Interviewer: The target is a barstar family protein from Sphingomonas, possibly one domain of it: MNAITLDARGWREFRDIYAALLPALGAPDWHGPNLDAVYDALVAGHYRVALPLVVTIRDTASASEAVRAYLPRLVTVFDDARAQYGIDARLVIA

The starting minibinder is: WETTYKAIIEIIESGGDGEMVQLSEEIIKEIIELLKEKLKRKNPDPEFRDLIEELIEYFENLLKNPGPMTVSELKEILKSLKEVF

Structure prediction before any mutation:
Amino acid sequence: MNAITLDARGWREFRDIYAALLPALGAPDWHGPNLDAVYDALVAGHYRVALPLVVTIRDTASASEAVRAYLPRLVTVFDDARAQYGIDARLVIA
Amino acid sequence: WETTYKAIIEIIESGGDGEMVQLSEEIIKEIIELLKEKLKRKNPDPEFRDLIEELIEYFENLLKNPGPMTVSELKEILKSLKEVF
């Protein structure tokens, strides 16, 4: 089990999410800061983290409303990759 | 996209910021195809739809009226492309 914890304190816009998430996942330099890129990278195996993977985002109450409203879409991307292709990766909001 | 990204990076790295470069017709067509595939997805990031459409229009015009650009201009174009890929 590879477990990654990200701290949402101070996240004010969507780029703040990706600034933390992409380095933690070992994303390639051509990876954009968007949901489609995350889905594609999960399915294609472009991240440098081992599966099974759990990403936990903590302290989301301290993030901006825009970030809080956005994060469920990122959870869904991980869930969809798992449902459609069996990619054993989850993103959870703690 | 990785292949196209790497091809663009090689062009950028071949010259200085003021040097003139030109994207091949093949690269332009591939970029347009990749952008159009992004629009066909069931749940594209709605925040980027306008940018994707703008980029398609830009590259379709470039295909019709090909010409050189500076390396600095290509870097800005790549930055915009990376936003949606």

Designer: Every structure and effect described here comes from computer prediction, not measurement.

Interviewer: The first round mutates the binder from N to H at position 43 and F to L at position 85. These would impair recognition of the target. True?

Designer: Not true; predicted recognition improves, making this the baseline. Loop residue N43 only grazes the target's D36. Histidine rests against the target's L35, Y39 and V77, hydrogen-bonds to D80 and pairs backbones with D36. Its polar ring plausibly suits this partly greasy, partly acidic patch. Position 85 stays peripheral, though neither mutation is isolated.

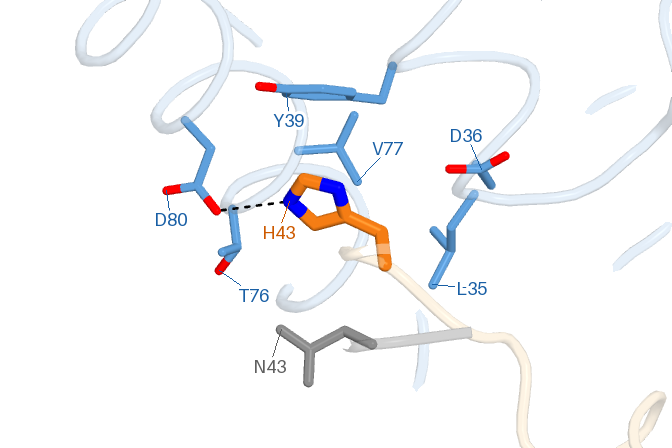
N to H at position 43 near the target's L35, Y39, V77 and D80, with the old side chain gray, the new orange and target residues blue. Each close-up shows one of several predicted models, with close polar atoms joined by dashes; a bond that most other predictions lack is treated as absent in the text.

Interviewer: Is R to K at position 41 predicted to improve on the baseline?

Designer: No, it is roughly equal, so the baseline stands. Both positive side chains lie against the target's D36; lysine adds a salt bridge to D40 without evident benefit.

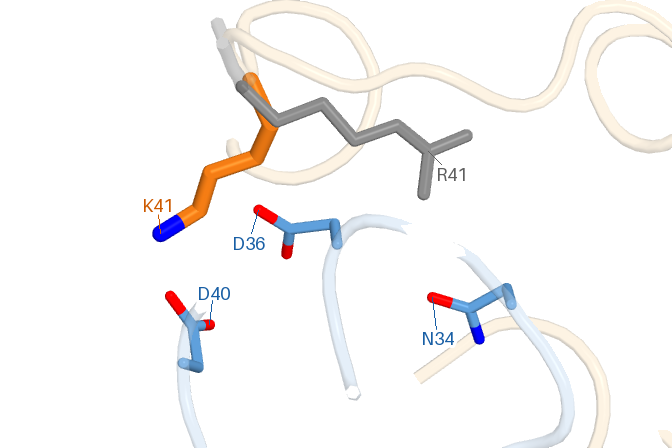
R to K at position 41, beside the target's D36 and D40.

Interviewer: What happens to binding with S to A at position 14, R to K at 41 and S to L at 80?

Designer: Predicted binding improves, and all three are kept. K41 again reaches the target's D40, and the binder's K38 gains a hydrogen bond to N34. Positions 14 and 80 make no lasting target contact. Since K41 alone was neutral, alanine and leucine may help by favoring their helices.

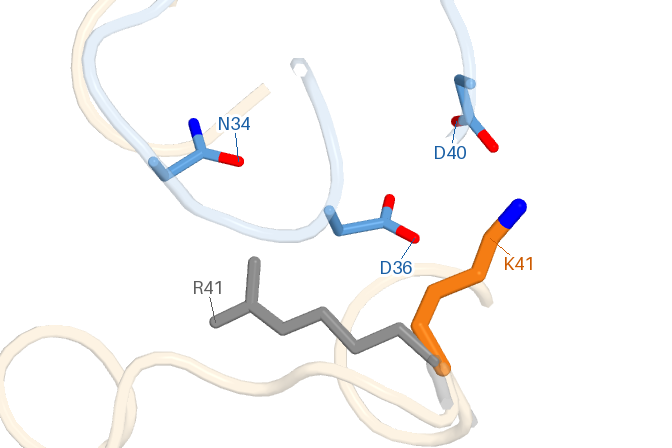
R to K at position 41, with the target's N34, D36 and D40.

Interviewer: Would you expect E to G at position 2, F to L at 48 and K to E at 82 to destabilise the complex?

Designer: Yes, it is likely destabilised, so they are dropped. G2 nearly loses the target's W30, and L48 loses F14. E82 gives up lysine's contact with W30 and its hydrogen bond to the target's D29 backbone, which glutamate's side chain cannot donate.

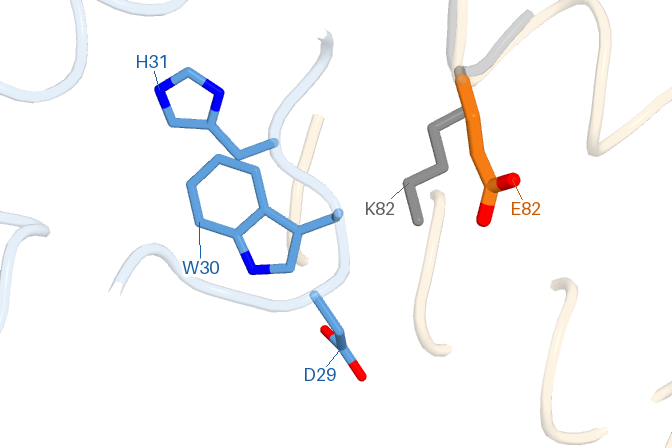
K to E at position 82, near the target's D29, W30 and H31.

Interviewer: K to R at position 38, H to V at 43 and L to H at 85 would impair recognition. True?

Designer: True, predicted recognition falls sharply, and the baseline stays. Valine merely brushes the target's D36, abandoning histidine's whole patch, which is my main suspect. R38 keeps the salt bridge to D36 but loses the hydrogen bond to N34, while H85 remains marginal.

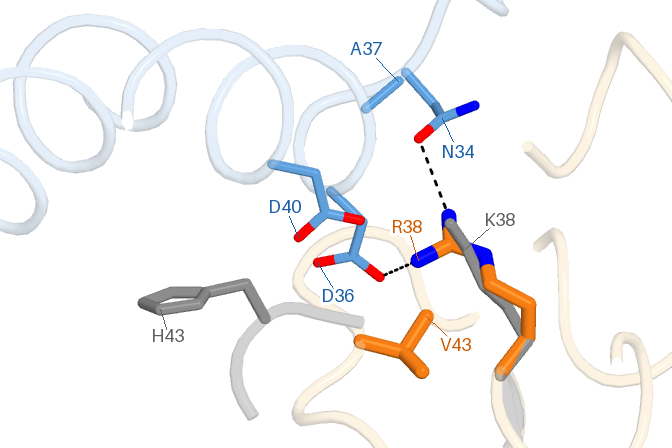
H to V at position 43 and K to R at 38 near the target's N34, D36 and D40, with the old binder laid onto the new pose.

Interviewer: Are P to L at position 44 and L to N at 63 a predicted improvement?

Designer: Yes, and both join the baseline. Neither new residue holds onto the target, although the binder's H43 now also presses against D36. Removing the neighboring proline may let that loop settle, but the contacts leave the gain largely unexplained.

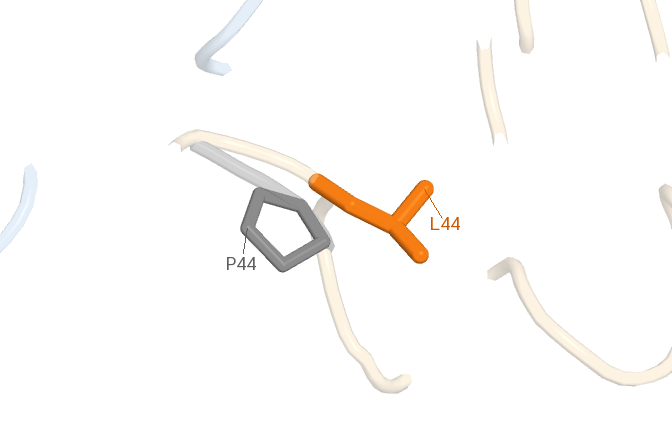
P to L at position 44, with no target residue close enough to draw.

Interviewer: What happens to binding with F to Y at position 48 and E to R at 83?

Designer: Binding is predicted to stay level, so neither is kept. Y48 retains the target's N34 but loses F14. R83 forfeits the salt bridge to the target's R15, yet keeps the backbone hydrogen bond to N34, suggesting that bridge is dispensable.

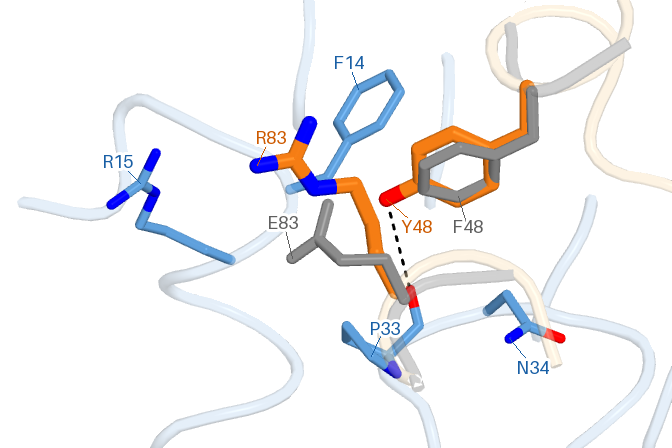
F to Y at position 48 and E to R at 83, with the target's F14, R15 and N34.

Interviewer: Would you expect E to L at position 47 and K to Y at 82 to destabilise the complex?

Designer: Yes, likely by a lot, and both are discarded. Leucine cannot form E47's salt bridge with the target's R73. Tyrosine spreads along the target's W30 to P33, trading the hydrogen bond to D29's backbone for one to H31's. Meanwhile the binder's H43 and D45 lose hydrogen bonds to the target backbone.

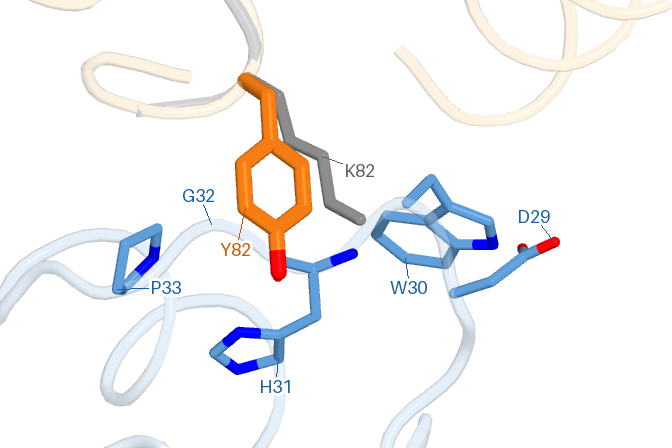
K to Y at position 82, along the target's D29 to P33.

Interviewer: H to L at position 43 and K to H at 82 would impair recognition. True?

Designer: True, severely in the prediction, so the baseline holds. H82 keeps lysine's contacts and adds the target's H31 and G32. But L43 hardly reaches D36 and leaves histidine's patch, and the binder's K38 and K42 lose salt bridges. A greasy side chain seems insufficient at 43.

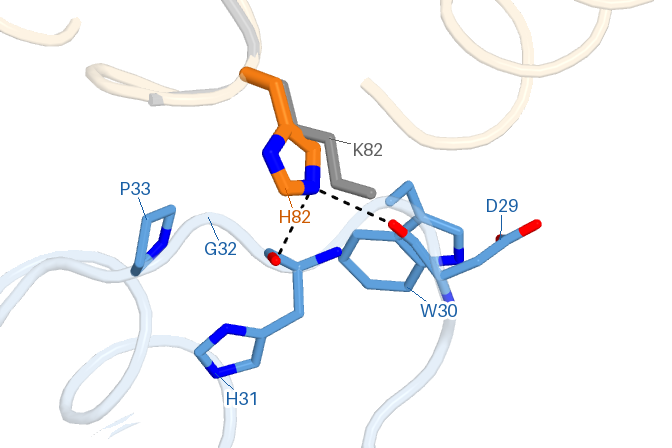
K to H at position 82, beside the target's D29, W30 and H31.

Interviewer: Is F to N at position 48 predicted to beat the baseline?

Designer: Yes, and it is carried forward. Phenylalanine lies against the target's F14 and N34, whereas asparagine only skims N34. The binder's E47 now contacts F14, and E83 loses its bridge to R15. Perhaps the smaller residue lets helix 3 sit better.

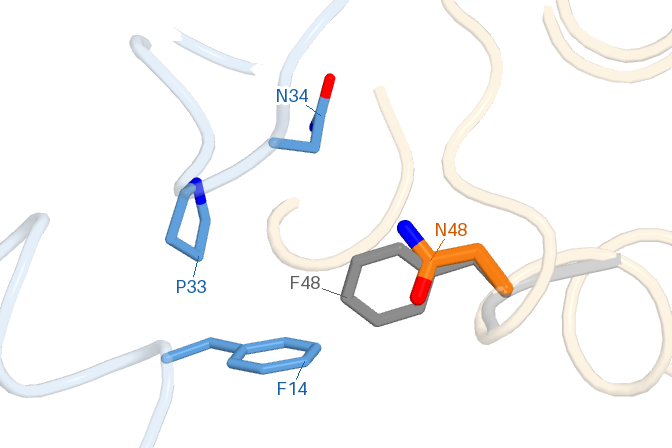
F to N at position 48, near the target's F14, P33 and N34.

Interviewer: What happens to binding with E to Y at position 83 and V to S at 84?

Designer: Predicted binding deteriorates greatly, and both are rejected. In the baseline, E83's backbone hydrogen-bonds to the target's N34, with V84 just touching it. The variant has no reliable placement, so I cannot trace the cause.

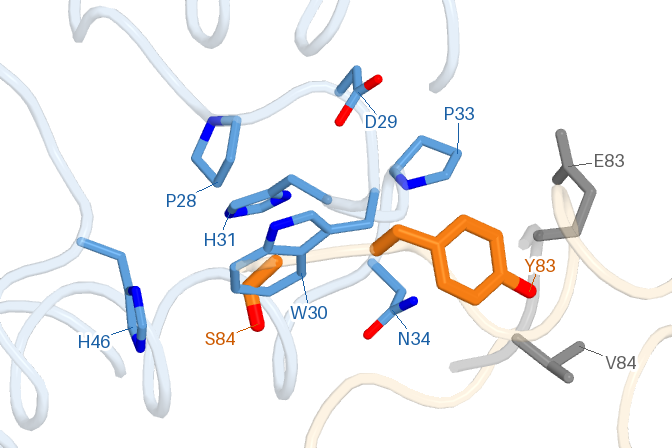
E to Y at position 83 and V to S at 84 near the target's W30, P33 and N34, with the variant laid onto the earlier pose.

Interviewer: Would you expect E to L at position 2, E to Q at 47 and L to Q at 85 to destabilise the complex?

Designer: Yes, it is likely destabilised, so none stays. L2 still meets the target's W30, and Q85 remains peripheral. Q47 keeps F14 but, being neutral, loses the salt bridge to R73, the clearest candidate for the cost.

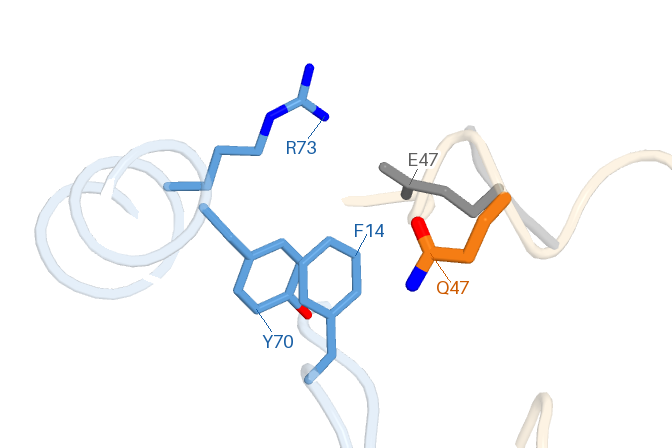
E to Q at position 47, with the target's F14, Y70 and R73.

Interviewer: I to K at position 9 and D to E at 45 would impair recognition. True?

Designer: True, predicted recognition drops, leaving the baseline unchanged. K9 newly grazes the target's D29. E45 preserves aspartate's hydrogen bonds to the target's L35 backbone and Y70, but the binder's H43 loses its backbone bond with D36. The longer side chain may nudge the loop, or lysine may disturb helix 1.

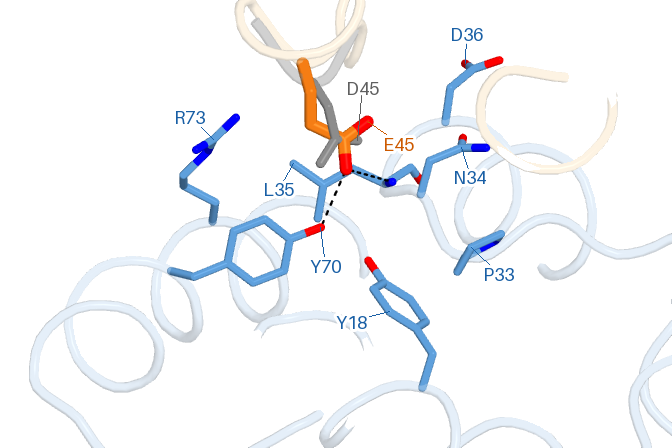
D to E at position 45, near the target's N34, L35 and Y70.

Interviewer: Are I to M at position 9, S to P at 24 and K to R at 41 a predicted improvement?

Designer: No, roughly equal, and they are set aside. Positions 9 and 24 have no stable target contact. Arginine bridges the target's D36 and D40 just as lysine does, so either positive residue appears to serve.

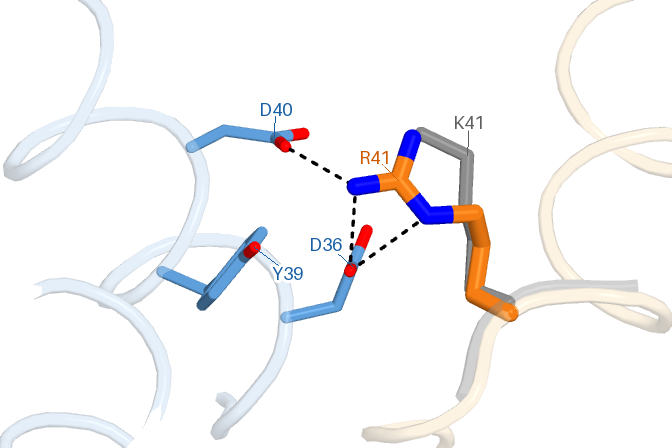
K to R at position 41, beside the target's D36, Y39 and D40.

Interviewer: What happens to binding with H to N at position 43, N to F at 48 and D to E at 50?

Designer: Predicted binding deteriorates markedly, so the baseline remains. N43 touches the target's L35 and D36 but loses Y39, V77, D80 and histidine's hydrogen bonds. F48 returns to the target's N34, and E50 makes no firm contact. Both reversals undo mutations from favorable rounds, so both may contribute.

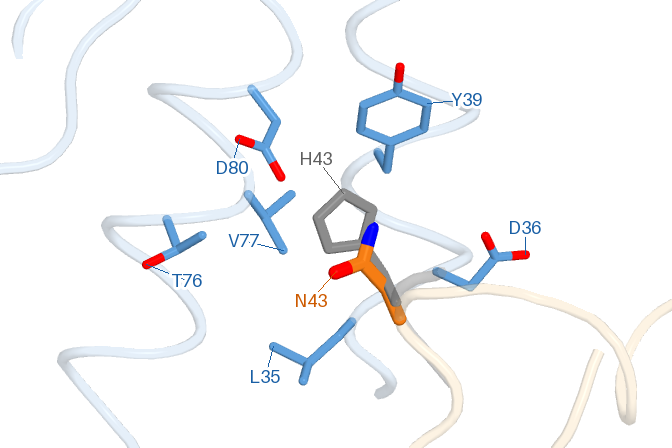
H to N at position 43, with the target's L35, D36, Y39, V77 and D80.

Interviewer: Would you expect D to G at position 50 to destabilise the complex?

Designer: No, stability likely stays the same, and D50 is retained. Neither residue engages the target, and helix 3 apparently tolerates glycine's flexibility here.

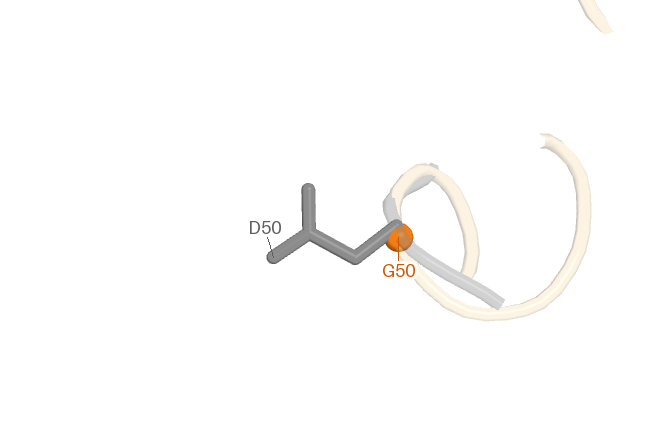
D to G at position 50, with no target residue near enough to draw.

Interviewer: K to E at position 41, H to Q at 43 and P to K at 46 would impair recognition. True?

Designer: True, predicted recognition suffers heavily, and none is adopted. No dependable pose emerges. From the baseline, I infer that E41 would face the target's acidic D36 and D40, while Q43 removes the well-connected ring. P46 only brushes the target's R73.

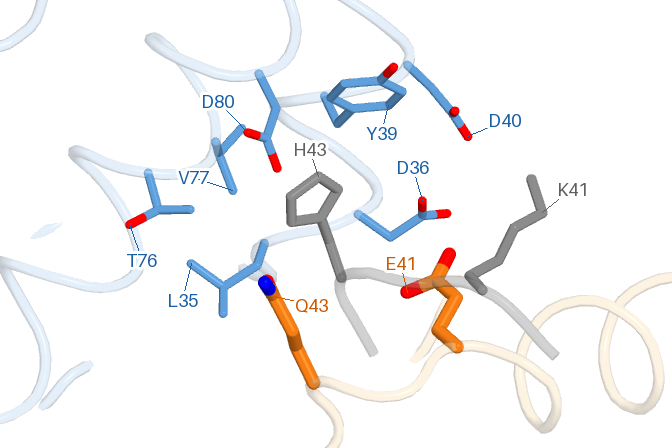
H to Q at position 43 and K to E at 41 near the target's D36, D40 and D80, with the variant laid onto the earlier pose.

Interviewer: Are Y to R at position 5 and E to S at 83 predicted to improve on the baseline?

Designer: No, they are a large step backward and are dropped. R5 keeps tyrosine's contacts with the target's D29 and W30, adding a salt bridge to D29. S83 keeps the backbone bond to N34. The binder's K41 loses its bridge to D40, but the contacts hardly explain so large a fall.

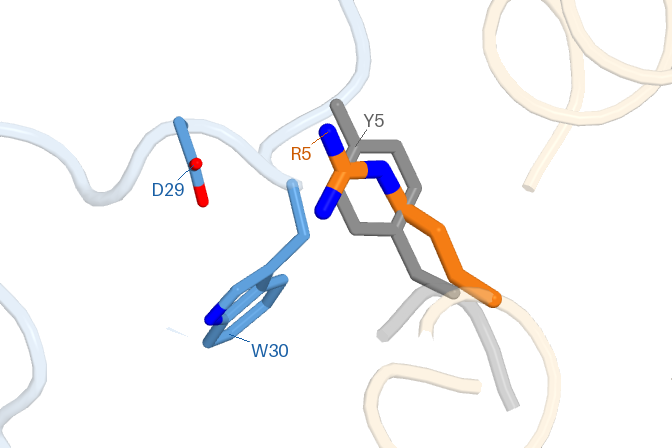
Y to R at position 5, beside the target's D29 and W30.

Interviewer: What happens to binding with Y to K at position 5 and N to E at 48?

Designer: Predicted binding deteriorates steeply, with no trustworthy pose, so the baseline survives. Lysine removes the aromatic ring beside the target's W30, and glutamate adds charge where asparagine skimmed N34. Either could be responsible.

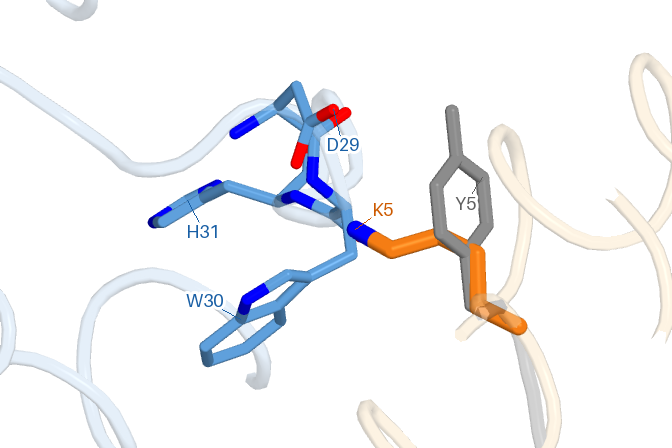
Y to K at position 5 near the target's D29, W30 and H31, with the variant laid onto the earlier pose.

Interviewer: Which design comes out best?

Designer: The baseline set in round ten, predicted to be far better than the start, with a confidently modelled interface. It carries A14, K41, H43, L44, N48, N63, L80 and L85: WETTYKAIIEIIEAGGDGEMVQLSEEIIKEIIELLKEKLKKKHLDPENRDLIEELIEYFENLNKNPGPMTVSELKEILKLLKEVL

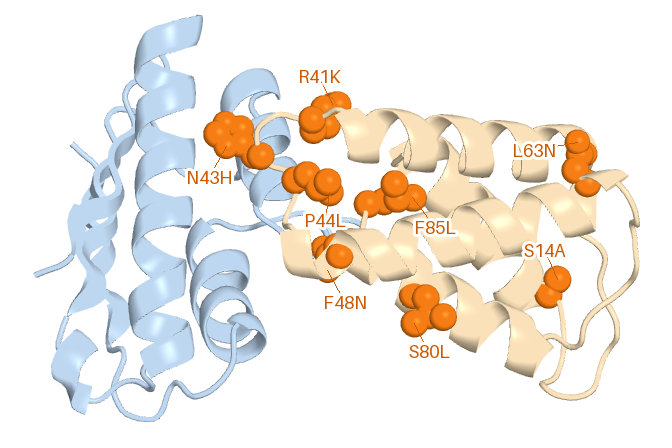
The final complex, with the target pale blue, the binder pale orange and side chains differing from the start as orange spheres.

Interviewer: What does this target want from a binder?

Designer: The predictions favor histidine at binder position 43, against the target's L35, D36, Y39, V77 and D80. Around it, they favor positive side chains at 38, 41 and 42 for the target's acidic D36, D40 and D80. They prefer aspartate at 45 for hydrogen bonds to L35 and Y70, glutamate at 47 for R73, and asparagine over phenylalanine at 48.

At the target's D29 and W30, they favor keeping the binder's W1, E2, Y5 and K82, while E83's backbone holds N34. They disfavor replacing H43, neutralising E47, swapping Y5 for a positive residue, or making 41 or 82 acidic. Those warnings come from combined mutations, so each position's share remains an inference.